Designing a minibinder against a Leeuwenhoekiella nucleoid-associated protein

The surface covered by this binder was mostly helical and rich in methionine and other oily side chains, with polar and charged residues among them. It belonged to nucleoid-associated protein DSM04_102341 from Leeuwenhoekiella, and drew on both ends of the chain shown here.

Target sequence: MFGDMMGMMGKIKEAQQKAEDTKNRLETVYIDEKSSDDLLNITVSVAGAIKKIDIKDELLEDKEQLEDYLILTLNKALSRAKASYDQELAALAKEGMPDIPGLDMFK

Starting binder, 68 residues: SKAKTAELLGLTLFNTIIAMLGKLVLTLMPGMEKEKRKKIKKMIEEHEGMAEEYKKMYEEEKEAEENN

Co-folded model of the target and the binder:
């Protein structure tokens, strides 16, 4: 009885470590998002960190236009990052985890 | 008694396992609905509290047996 419980605790700890390792790897996976006219390019990590903002000189001439481009492009980049992040963790749960009884009680 | 000590350890481990499972689910399903996420967080807190209470009782019962 206690051996089965200790074994399950070990499986859960192993799964937690795999999830944490995946989250750390995703901090170094990048997504590039550009405005439709290529005047703005934003790079974010899948973990949600903004890594690079590349603004062409044409956008620097119109402050309001730049602000609108930033809002649109940043939101799109971060939305894609979050979708990718969630998908990676869901895939891990489905195919990369030890078989853990009772996990479906949370679905 | 030894039977009570074993029971308390079992209750401690059971509640610990439930809390650990809840935390794993929160990690693996970050897109989960906010109300369901809140519900799981509450469940984790409750089972961690129970595990801590049973652990204290277990340690007291074990100490009493070793001093017997």

The binder's first helix lay across the target from Phe2 to the region around Leu92 and Met97, and the loop after it reached target Tyr85 and Leu89. Each variant was built from the best design so far, the incumbent, and compared with it. The structures were computed, and every verdict on binding was a prediction drawn from a score for the modeled interface.

1. The first variant combined p.Ala6Asp, p.Leu9Ile and p.Gly31Ser, and was superior by the score. Binder positions 6 and 9 rested against target Phe2 both before and after. In the loop, Gly31 had only grazed target Asp86, whereas serine supplied a hydroxyl and formed a hydrogen bond with it. That bond was a plausible source of the gain, though it was not tested alone. All three changes were carried forward.

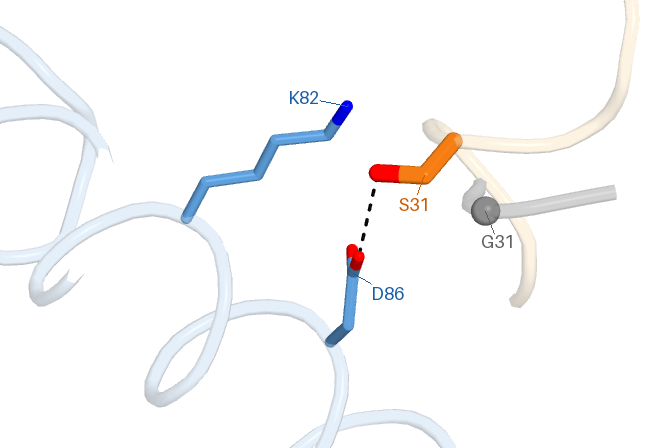
The p.Gly31Ser change near target Lys82 and Asp86, with the old side chain gray, the new one orange and target residues blue. Only one of the repeated predictions is pictured each time, with dashes for its possible hydrogen bonds; the text follows the consensus of the predictions, so the two can differ.

2. With p.Met29Phe, the design was superior by the score and became the new incumbent. The loop methionine had just brushed target Phe106, while the ring packed against target Lys107, whose long hydrocarbon stem can suit an aromatic face. Binder Leu28 also gained contact with target Leu103, although binder Met43 lost Phe106.

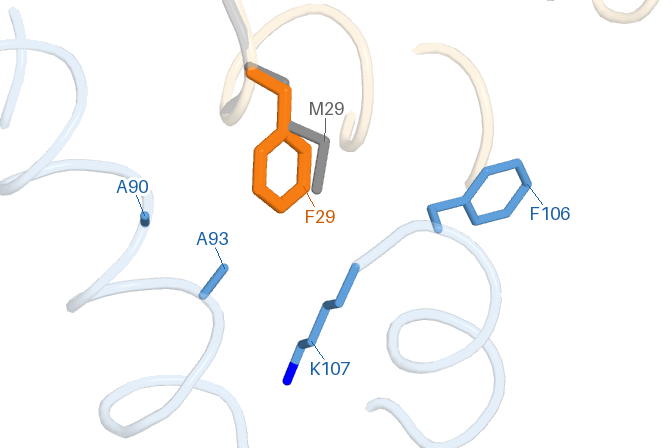
The p.Met29Phe change with target Ala90, Ala93, Phe106 and Lys107.

3. The p.Thr27Glu variant proved inferior by the score. Threonine had hydrogen-bonded to target Gln16 and packed on Ala19. Glutamate traded these for a salt bridge and a backbone hydrogen bond with target Lys23, but sat close to the like charge of target Glu20. Binder Leu24 also lost its backbone bond to Gln16. Repulsion and lost contacts apparently outweighed the new ion pair.

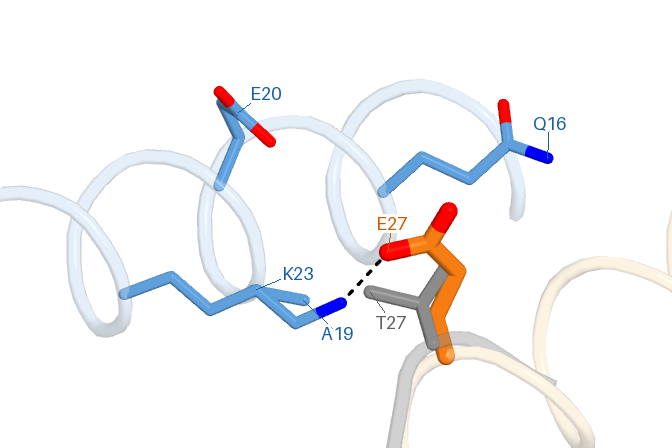
The p.Thr27Glu change among target Gln16, Ala19, Glu20 and Lys23.

4. Together, p.Leu13Glu, p.Leu28Pro and p.Phe29Pro were far inferior by the score. The model could not place this binder with confidence. In the incumbent, Leu13 had nestled among target Phe2, Met5, Met6 and Met9, and Leu28 among target Ala19, Leu92, Ala93, Met97 and Leu103. A charge in an oily patch, a proline in the helix or the loss of the ring at 29 could each have been responsible.

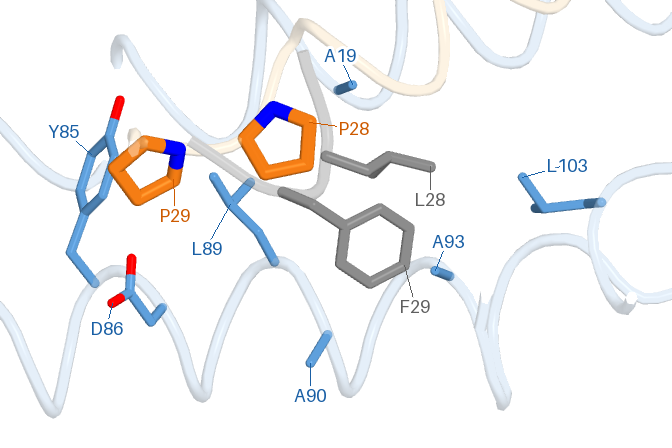
The p.Leu28Pro and p.Phe29Pro changes, laid onto the earlier design's pose, near target Ala19, Leu89, Ala93 and Leu103.

5. A variant carrying p.Gly10Ser, p.Leu21Asn and p.Lys23Asn came out inferior by the score. All three binder positions had made only glancing contacts, and 10 and 23 stayed that way. Asn21 packed on target Ile12, putting a polar amide against a hydrocarbon side chain, and binder Thr16 lost target Met9. The amide may have been a poor match, but no single change could be blamed.

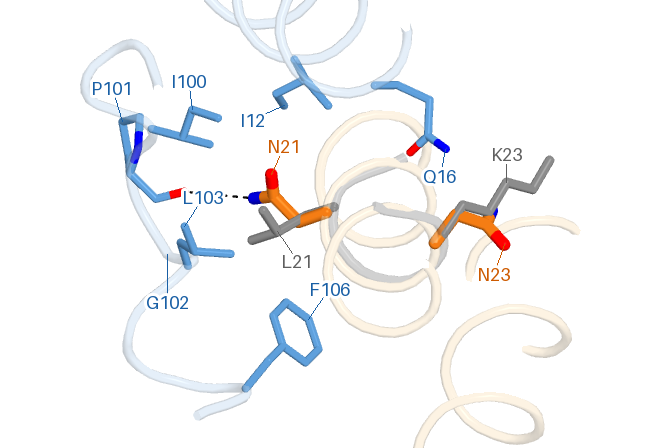
The p.Leu21Asn and p.Lys23Asn changes near target Ile12, Gln16, Ile100 and Phe106.

6. The score was about level after p.Leu13Met, so leucine stayed. Methionine met the same four target residues: Phe2, Met5, Met6 and Met9. This patch seemed content with either oily side chain, branched or straight.

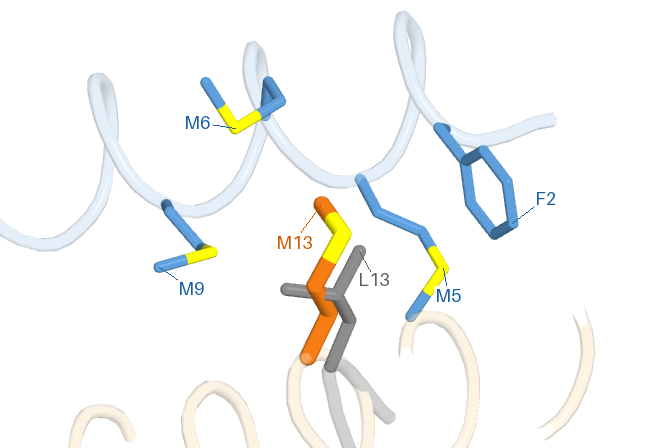
The p.Leu13Met change against target Phe2, Met5, Met6 and Met9.

7. Restoring the original residue with p.Ile9Leu made little difference to the score. Both isomers packed on target Phe2, and the incumbent kept isoleucine. This suggested that the first variant had owed its gain more to Asp6, Ser31 or both.

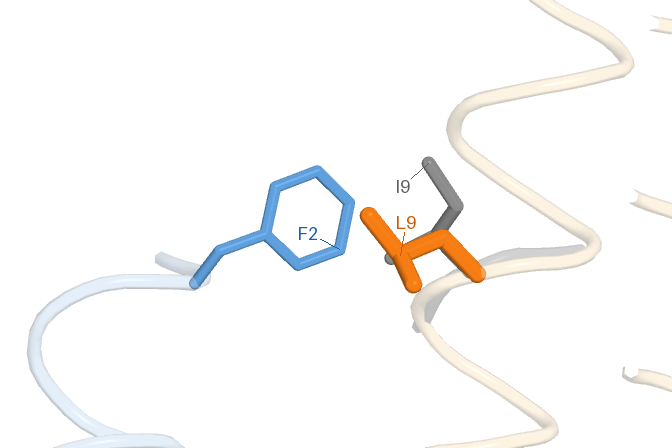
The p.Ile9Leu change beside target Phe2.

8. By the score, p.Phe29Leu was far inferior. Leucine found no stable partner where the ring had lain on target Lys107. The wider interface shifted too, as binder Leu13, Thr16 and Met20 lost target Phe2, Met9 and Lys13 respectively. New contacts with target Lys82, Met105 and Lys107 from other binder positions did not compensate. Being hydrophobic was evidently not enough at position 29.

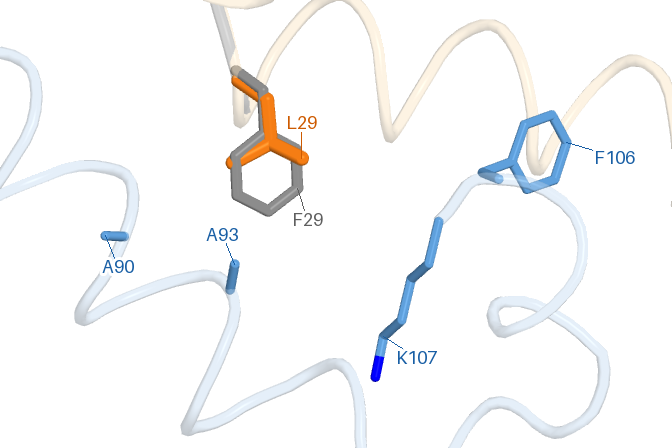
The p.Phe29Leu change with target Ala90, Ala93, Phe106 and Lys107.

9. Combining p.Asp6Ala, p.Phe29Ser and p.Gly31's return through p.Ser31Gly gave a design far inferior by the score. Ala6 scarcely reached target Phe2, Ser29 held no lasting contact, and Gly31 lacked the hydroxyl that had bonded to target Asp86. Binder Leu28 also slipped off target Leu103. Several contacts gained earlier went at once, so their costs could not be separated.

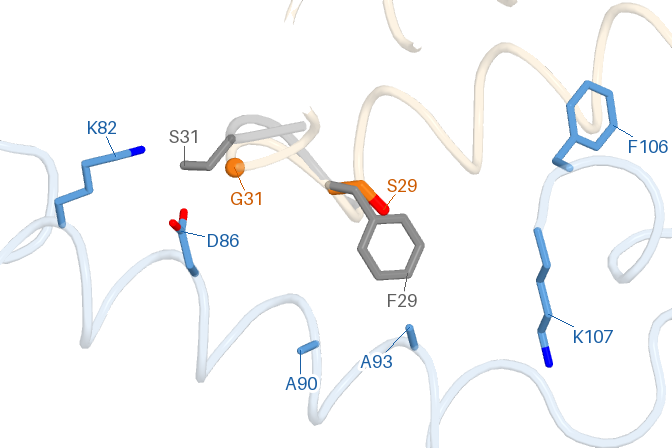
The p.Phe29Ser and p.Ser31Gly changes near target Lys82, Asp86, Phe106 and Lys107.

10. For p.Phe14Met, the score was essentially unchanged, and the incumbent stood. Either side chain merely skimmed target Met5, so the ring at this binder position probably added little to the interface.

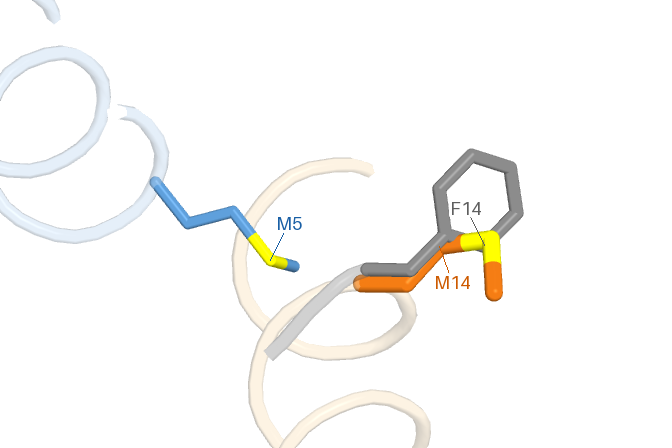
The p.Phe14Met change near target Met5.

11. The p.Thr16Ser variant was roughly equal by the score and was not kept. Without threonine's methyl group, packing on target Met9 faded to a light touch. That contact therefore looked dispensable, and its loss was an unlikely explanation for the declines in other variants.

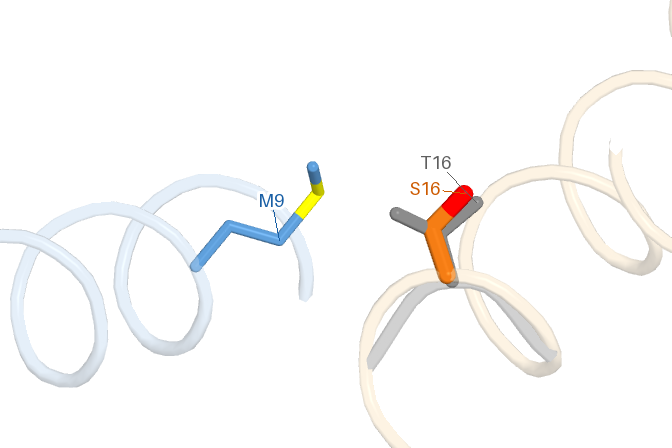
The p.Thr16Ser change beside target Met9.

12. Introducing p.Gly10Ala, p.Leu21Phe and p.Leu24Gln left the design far inferior by the score. No reliable binding pose emerged. Binder positions 10 and 21 had been peripheral, but Leu24 had packed on target Ala15, Gln16 and Met97. A polar glutamine there was a natural suspect, though the added bulk at the other two sites could also have interfered.

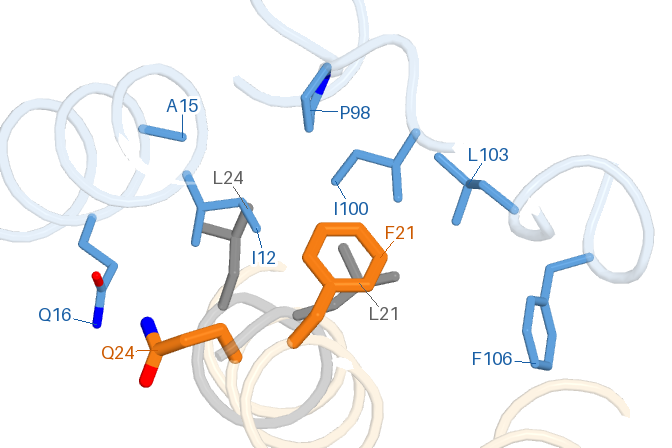
The p.Leu24Gln and p.Leu21Phe changes near target Ile12, Ala15, Gln16 and Phe106.

13. On its own, p.Leu28Phe was far inferior by the score. The ring kept target Ala19, Leu92, Ala93 and Met97, and reached Ala15 in place of Leu103. Along the helix, binder Leu13 lost target Met6 and binder Leu24 lost its backbone bond to target Gln16, while some new contacts formed. The larger side chain may have overfilled its pocket and nudged the helix out of position.

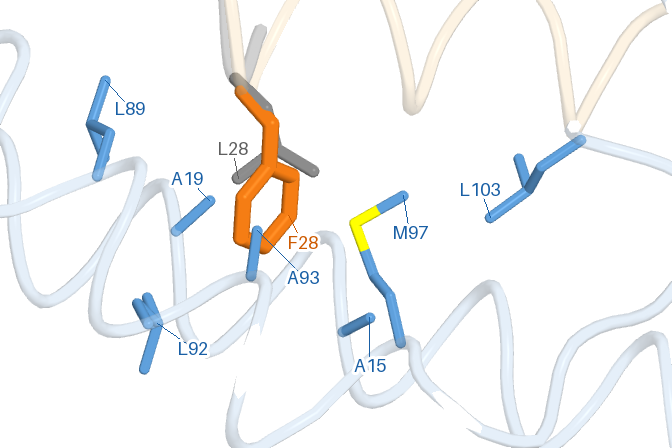
The p.Leu28Phe change among target Ala15, Ala19, Leu92, Ala93, Met97 and Leu103.

14. The score rated p.Leu24Lys far inferior. As with the variant containing Gln24, the model found no convincing placement, but here one change sufficed. Leucine had sat against target Ala15, Gln16 and Met97, none of which offered a negative charge. Burying lysine there would probably have been costly.

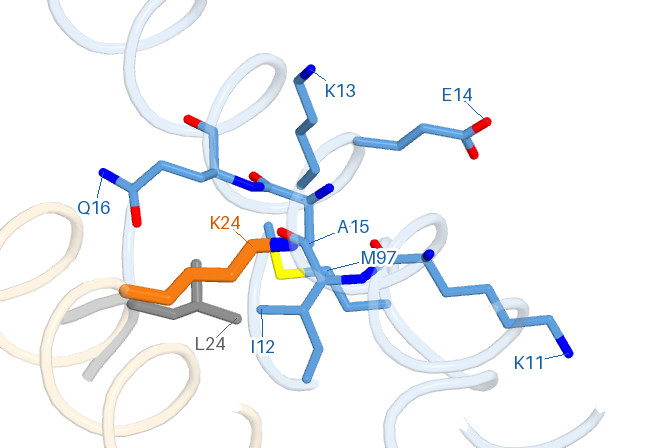
The p.Leu24Lys change, laid onto the earlier design's pose, near target Ile12, Ala15, Gln16 and Met97.

15. Changes p.Phe14Asp, p.Ile17Leu and p.Leu24Tyr made a variant that was far inferior by the score. Asp14 remained at the fringe of target Met5, and Leu17 kept target Met8 and Met9 but lost Met5. Tyr24 still met target Ala15 and Gln16, yet gave up Met97 and the backbone bond, while binder Leu28 lost target Leu103. Tyrosine may have been too bulky, although the other changes could have shared the blame.

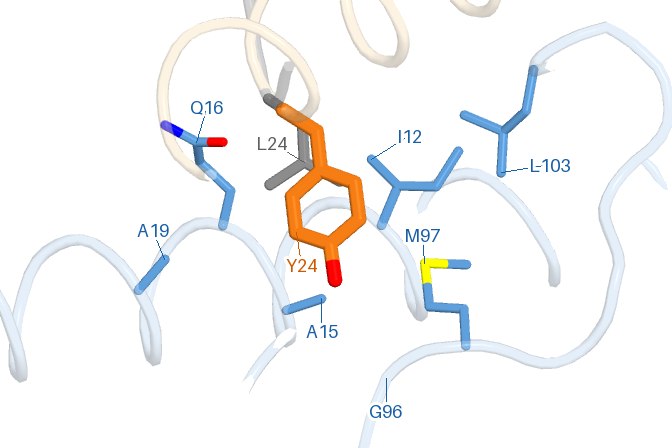
The p.Leu24Tyr change among target Ala15, Gln16, Met97 and Leu103.

16. With p.Phe29Asn, the result was inferior by the score. The small amide made no persistent target contact, so the packing on target Lys107 was lost, though binder Met43 regained target Phe106. This again pointed to the value of the ring. The contacts did not clearly explain why asparagine cost less than leucine had.

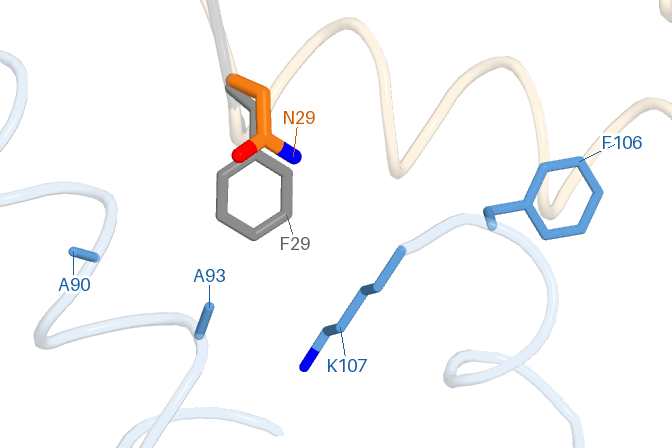
The p.Phe29Asn change with target Ala90, Ala93, Phe106 and Lys107.

The best design overall was variant 2, carrying p.Ala6Asp, p.Leu9Ile, p.Met29Phe and p.Gly31Ser. It was far superior to the start by the score, and its interface was predicted with confidence.

Final binder: SKAKTDELIGLTLFNTIIAMLGKLVLTLFPSMEKEKRKKIKKMIEEHEGMAEEYKKMYEEEKEAEENN

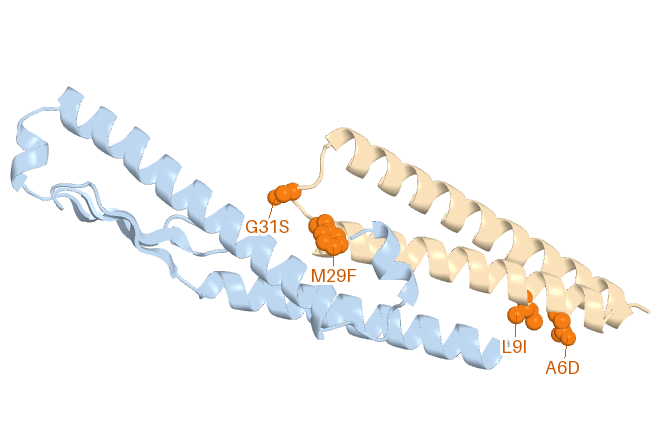
The final complex, with the target pale blue, the binder pale orange and side chains that differ from the start as orange spheres.

The predictions favored a helix with one face of medium-sized oily side chains. Binder position 13 took leucine or methionine against target Phe2 and its neighboring methionines, with Ile17 and Met20 continuing the stripe toward target Ile12. Leu24 and Leu28 looked like the central anchors, both touching target Met97. Binder positions 9, 14 and 16 tolerated conservative swaps.

Around the end of that helix, the models preferred threonine at 27 for its hydrogen bond to target Gln16, and phenylalanine at 29 against target Lys107. Binder Pro30 rested on target Tyr85 and Leu89, and Ser31 bonded to target Asp86, though neither was tested alone. The predictions argued against lysine at 24, a bulky ring at 28, glutamate at 27 beside target Glu20, and giving up the aromatic ring at 29.